The target is a bacterial thioredoxin-dependent peroxiredoxin, an enzyme that reduces peroxides. Its site is made mostly of loops, with exposed hydrophobic side chains flanked by polar and charged ones.

Target sequence: MALKIGTQAPDFSVKGTSKLTLNLHQDLSGRSFVLYFYPKDFTPGCTAEACEFRDQFEAFRDLDIPVFGVSRDSIETHEKFKKTHKLPFELLSDESGKVCKAYDALIPLIKMPKRITYFIDSDMKIAGVFQDMFESKKHIEAMLKKLKK

The starting design was a helical minibinder of 94 residues: SLDELIREMKRSERKIRRYLKNGEFEEFEDEFENLYQAIETIRELYEAPRKEEGDKMSKKGLRAYNKYMKAYRETKAVLKKLKKKYEKKKKAAQ

Its second helix made most of the contacts, including those with the target loop from Ile107 to Arg115, while its first helix rested against target Leu109. All structures were computed, and every effect on binding reflects how a prediction model judged the interface, with nothing measured experimentally.

The first step, Leu5→Ala, shortened a first-helix side chain that lay against target Leu109. The variant ranked lower than the start and was set aside. Ala5 kept no steady hold on the target, suggesting that leucine's reach was useful here.

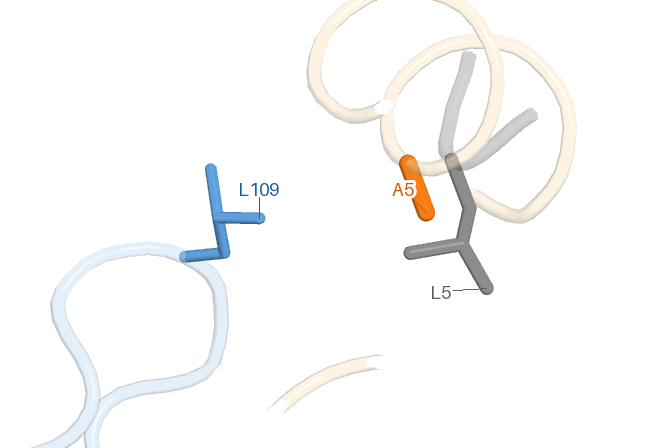
Leu5→Ala beside target Leu109, with the old side chain gray, the new one orange and the target blue. Each close-up shows one of several predicted models, with close polar atoms joined by dashes; the text follows the consensus of the predictions, so the two can differ.

The next step paired Leu5→Ala with Ala48→Ser, at a binder loop position that grazed target Pro44. This design also scored below the start. Ser48 only brushed target Phe42, Thr43 and Pro44, and Ala5 scarcely reached Leu109. The loss of Leu5 could account for the result.

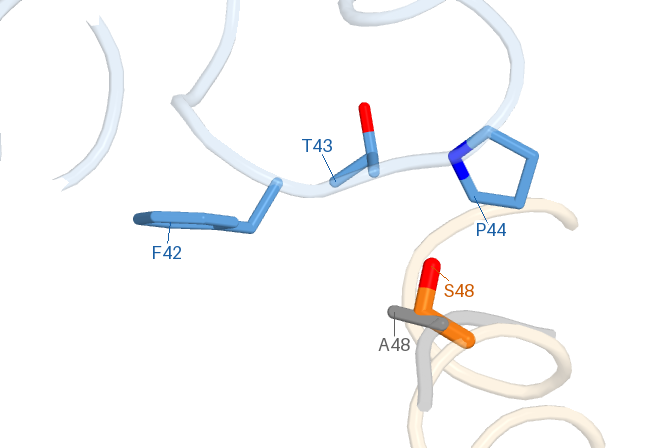
Ala48→Ser with target Phe42, Thr43 and Pro44.

Ala38→Tyr enlarged a second-helix residue that sat against target Leu109. The variant was predicted to bind more weakly. Tyr38 met target Ile107 instead, and although new contacts formed elsewhere, others with target Met1, Lys40 and Pro108 were lost. The ring may have shifted how the helix was seated.

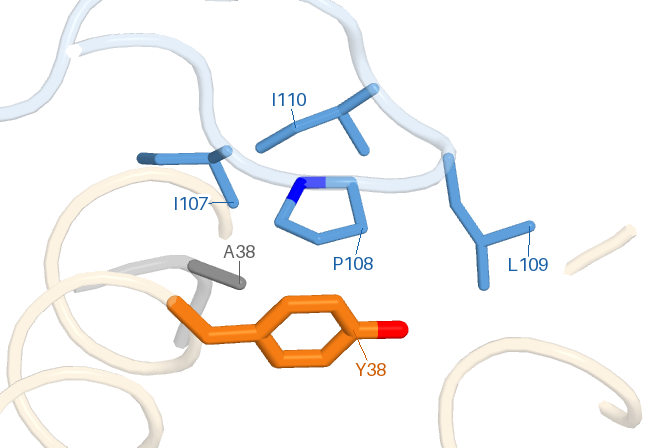
Ala38→Tyr with target Ile107, Pro108, Leu109 and Ile110.

Ala38→Gly was then combined with Thr41→Ile, whose threonine lay on the second helix among target Pro39, Ile110 and Met112. The pair ranked about level with the start and was not kept. Gly38 made only glancing contact with target Ile107 and Ile110, while Ile41 packed against Pro39 and Ile110. Either both changes mattered little or they offset each other.

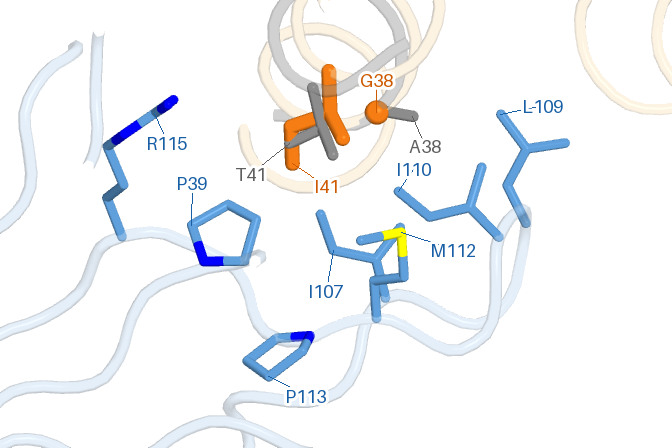
Ala38→Gly and Thr41→Ile with target residues including Pro39, Ile107 and Ile110.

Thr41→Ile was next made alone, leaving Ala38 in place. It was predicted to bind more tightly and became the running best. Ile41 touched the same target residues as threonine had, Pro39, Ile110 and Met112, and probably suited these nonpolar neighbors better than a side chain bearing a hydroxyl. By implication, Gly38 had cancelled the benefit, perhaps through poorer packing or a more flexible helix.

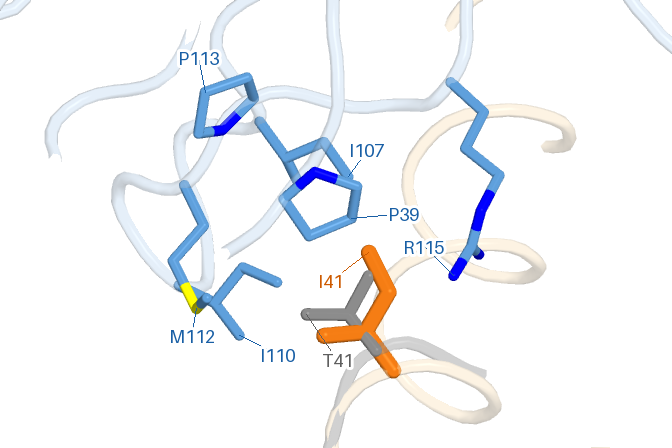
Thr41→Ile with target residues including Pro39, Ile110 and Met112.

Glu26→Ala removed a second-helix side chain that touched target Met1 and formed a salt bridge with Lys4. The variant scored about the same as the running best, which was retained. Ala26 hardly reached Met1 and could not pair with Lys4, so the salt bridge apparently contributed little.

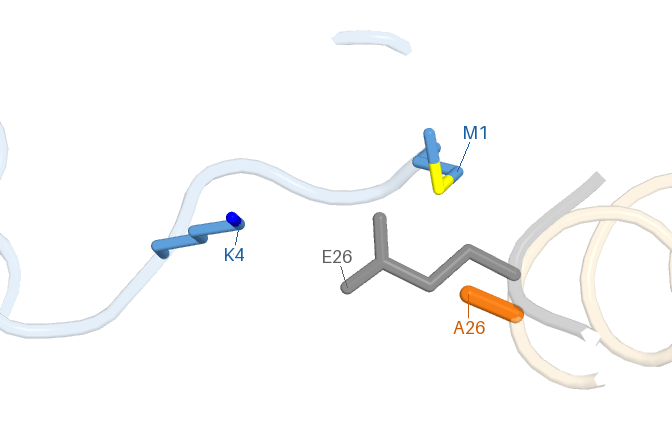
Glu26→Ala with target Met1 and Lys4.

Arg7→Lys and Tyr46→Phe altered residues of the first and second helices that had no lasting target contact. The ranking hardly moved, and neither change was kept. The new side chains also stayed clear of the target, as might be expected of conservative changes outside the interface.

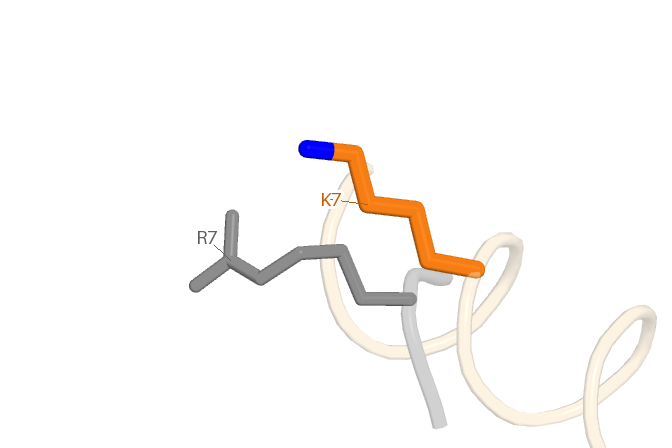
Arg7→Lys, with no target residue near enough to be drawn.

Glu26→Met came together with Lys83→Arg, replacing the partner of target Lys4 and a third-helix residue that leaned on target Met133. Predicted binding was essentially unchanged, and the running best stood. Met26 still touched target Met1 without the salt bridge, and Arg83 had no steady contact, suggesting that both positions were peripheral.

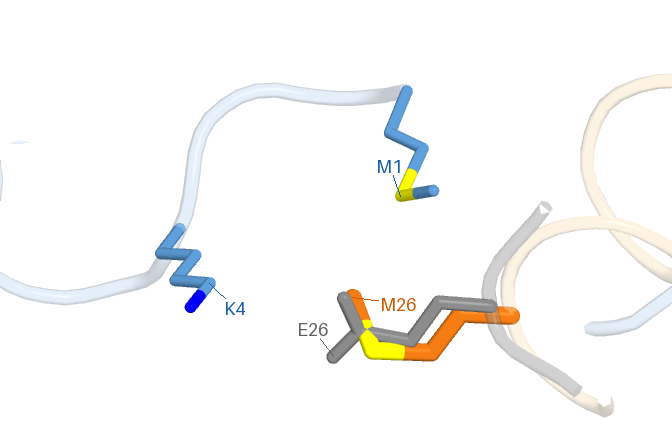
Glu26→Met with target Met1 and Lys4.

Ser12→Ile replaced a small polar residue of the first helix that did not steadily engage the target. The change was predicted to stabilize the complex and was carried forward. Ile12 reached target Leu109, probably helping binder Leu5 to bury that exposed hydrophobic side chain.

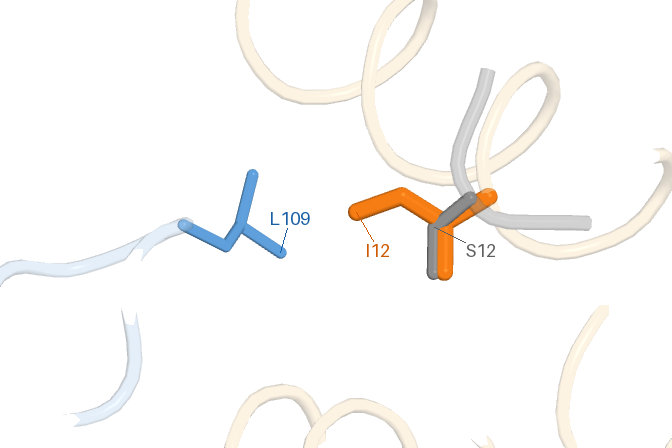
Ser12→Ile with target Leu109.

Ala48→Met lengthened the loop residue that skimmed target Pro44. The variant ranked alongside the running best and was not adopted. Met48 lay against target Thr43, but this added contact brought no evident advantage.

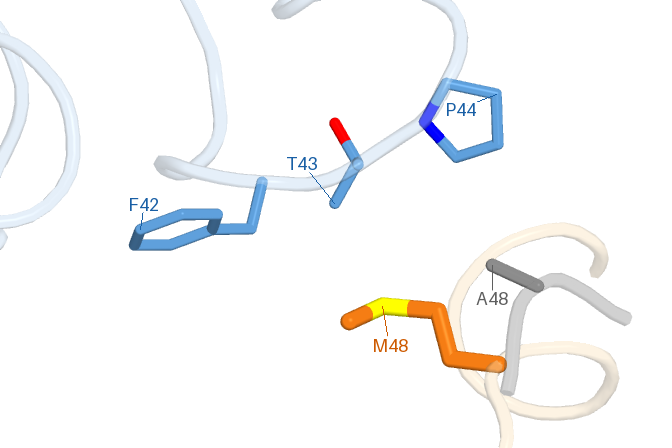
Ala48→Met with target Phe42, Thr43 and Pro44.

Ile41→Phe put an aromatic ring at the position facing target Pro39, Ile110 and Met112. It scored below the running best. Phe41 kept those partners and added target Lys40, but binder Leu45 lost Met112 and binder Tyr36 lost Phe134. The ring may have been too bulky to fit without disturbing the rest of the helix.

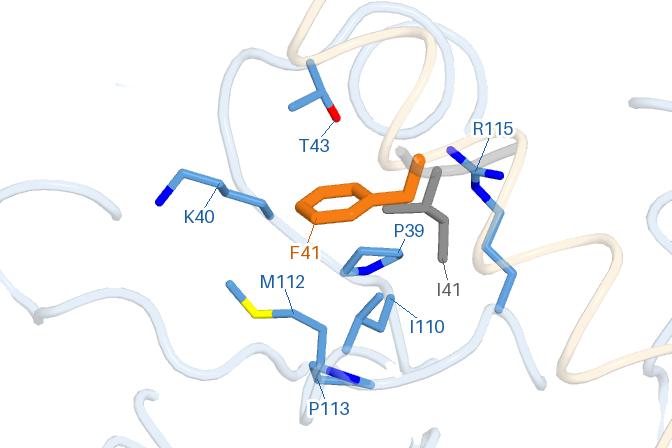
Ile41→Phe with target residues including Pro39, Lys40, Ile110 and Met112.

Leu5→Trp enlarged the residue resting on target Leu109. The design was predicted to bind far more weakly, even though Trp5 touched both Leu109 and Ile110. Binder Leu45 again lost target Met112, hinting at a displaced interface, although the contacts did not explain the size of the drop. Leucine thus outranked both a smaller and a larger replacement.

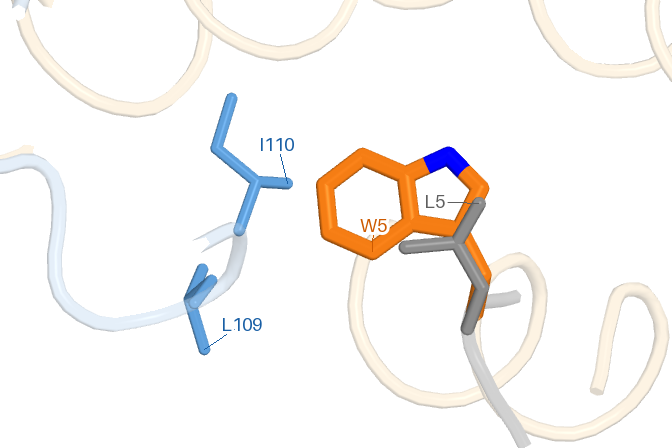
Leu5→Trp with target Leu109 and Ile110.

Glu8→Gly, which removed a first-helix side chain lying against target Leu109, was combined with Ala48→Met near target Pro44. The pair ranked higher, and both changes entered the running best. Gly8 only grazed Leu109, Met48 contacted target Thr43, and binder Glu44 lost its salt bridge with target Arg115. Since Met48 alone had been neutral, the gain probably came from Gly8 or from the combination. Removing a charge beside a hydrophobic target residue is one plausible reason.

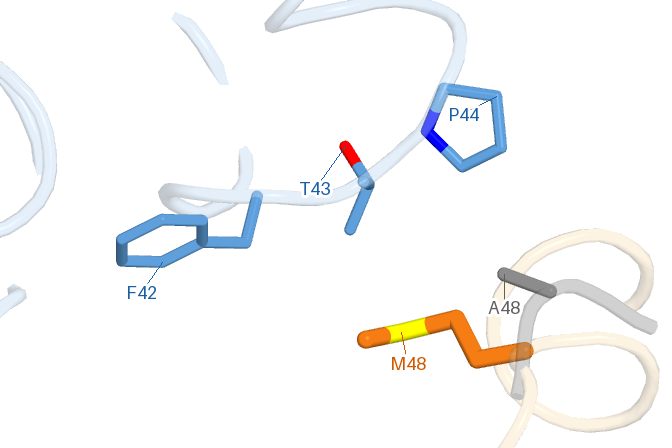
Ala48→Met with target Phe42, Thr43 and Pro44.

Gly8→Trp placed a large ring where the binder had only skimmed target Leu109. The variant scored far below the running best. Trp8 packed against Leu109, but binder Ile12 lost that contact and binder Ala38 lost target Ile110. Tryptophan appeared to displace packing that was worth more than its own.

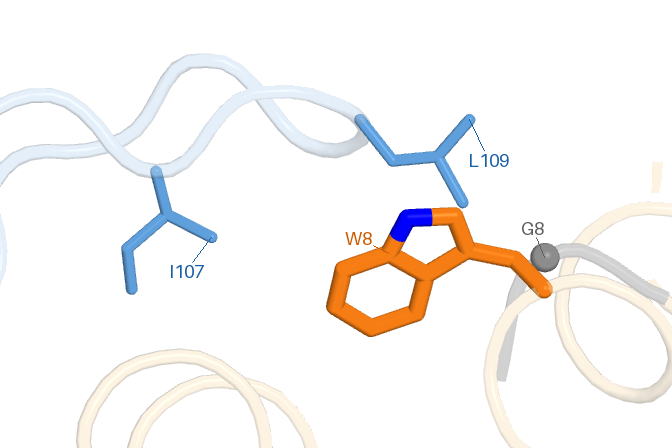
Gly8→Trp with target Ile107 and Leu109.

Arg7→Lys was then made alone, at a position still lacking a steady target partner. It left the ranking about where it was and was not retained. Lys7 likewise stayed off the target, consistent with the earlier paired change.

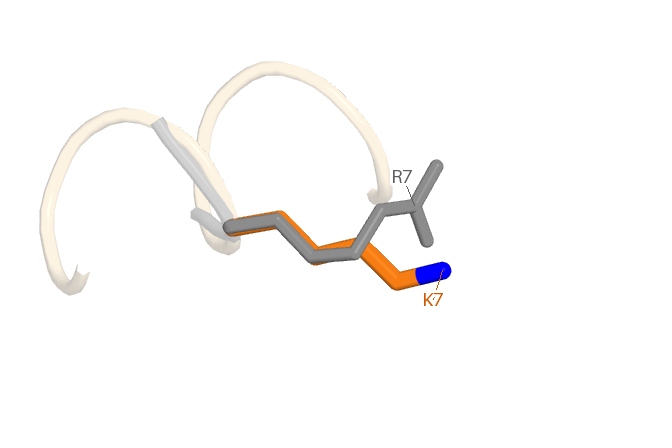
Arg7→Lys, with no target residue close enough to show.

Ile41→Met exchanged the branched side chain among target Pro39, Ile110 and Met112 for a longer, unbranched one. It was predicted to destabilize the complex. Met41 kept those contacts and added target Thr43, so lost contacts were not the explanation. Together with the phenylalanine result, this suggested a preference for isoleucine's compact shape.

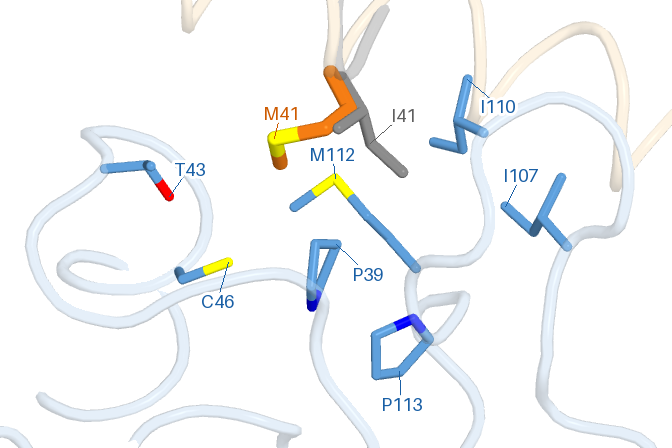
Ile41→Met with target residues including Pro39, Thr43, Ile110 and Met112.

Ile6→Leu altered a first-helix residue with no persistent target contact. The variant scored on a par with the running best and was not kept. Leu6 did not engage the target either, and shifts in packing around target Met133 and Phe134 had no apparent net effect.

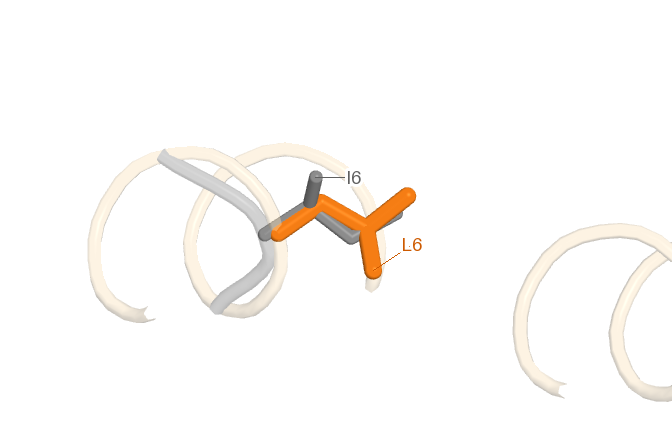
Ile6→Leu, with no target residue within drawing range.

Glu33→Leu and Gln37→Val made the middle of the second helix less polar. Glu33 had touched target Gln131, while Gln37 had lain against Lys114, Arg115 and Met133 and hydrogen-bonded to the Arg115 backbone. The pair ranked lower. Leu33 met target Gln131 and Met133, and Val37 met Ile107 and Arg115, but the backbone hydrogen bond was gone, as was that between binder Asn34 and target Lys114. Binder Ile41 also lost target Ile110. These losses plausibly outweighed the new packing, though neither change was tested alone.

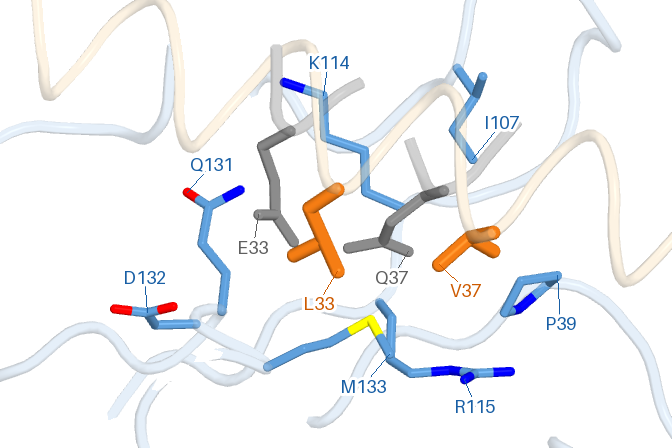
Glu33→Leu and Gln37→Val with target residues including Lys114, Arg115, Gln131 and Met133.

The best design overall carried Glu8→Gly, Ser12→Ile, Thr41→Ile and Ala48→Met. It ranked far higher than the start, and its interface was predicted with confidence.

Final sequence: SLDELIRGMKRIERKIRRYLKNGEFEEFEDEFENLYQAIEIIRELYEMPRKEEGDKMSKKGLRAYNKYMKAYRETKAVLKKLKKKYEKKKKAAQ

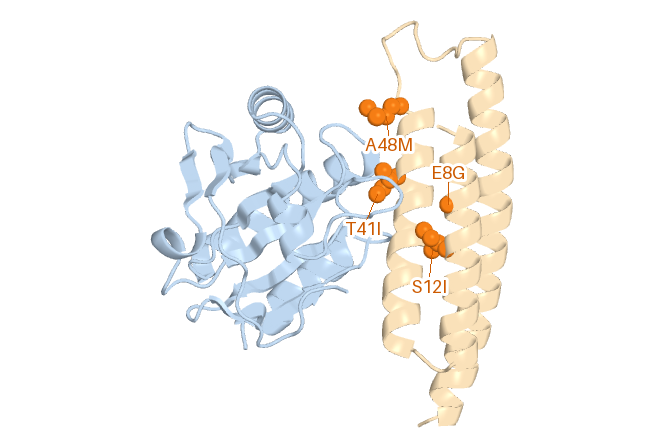
The final complex, with the target pale blue, the binder pale orange and the side chains that differ from the start as orange spheres.

Overall, the predictions favored closely fitted aliphatic side chains over the target's hydrophobic loop residues. On the binder, Leu5 and Ile12 covered target Leu109, Ile41 sat among target Pro39, Ile110 and Met112, and the small Ala38 fitted against target Ile107 and Ile110. Glycine at position 8 was favored in company with Met48. Beside this patch, the preferred design kept polar residues, with binder Asn34 and Gln37 hydrogen-bonding to target Lys114 and the Arg115 backbone, respectively. Binder positions 6, 7, 26, 46 and 83 tolerated the changes tried. The predictions disfavored shortening Leu5, placing methionine at 41, making 33 and 37 hydrophobic together, and introducing bulky aromatic rings at 5, 8, 38 or 41, most strongly tryptophan beside target Leu109.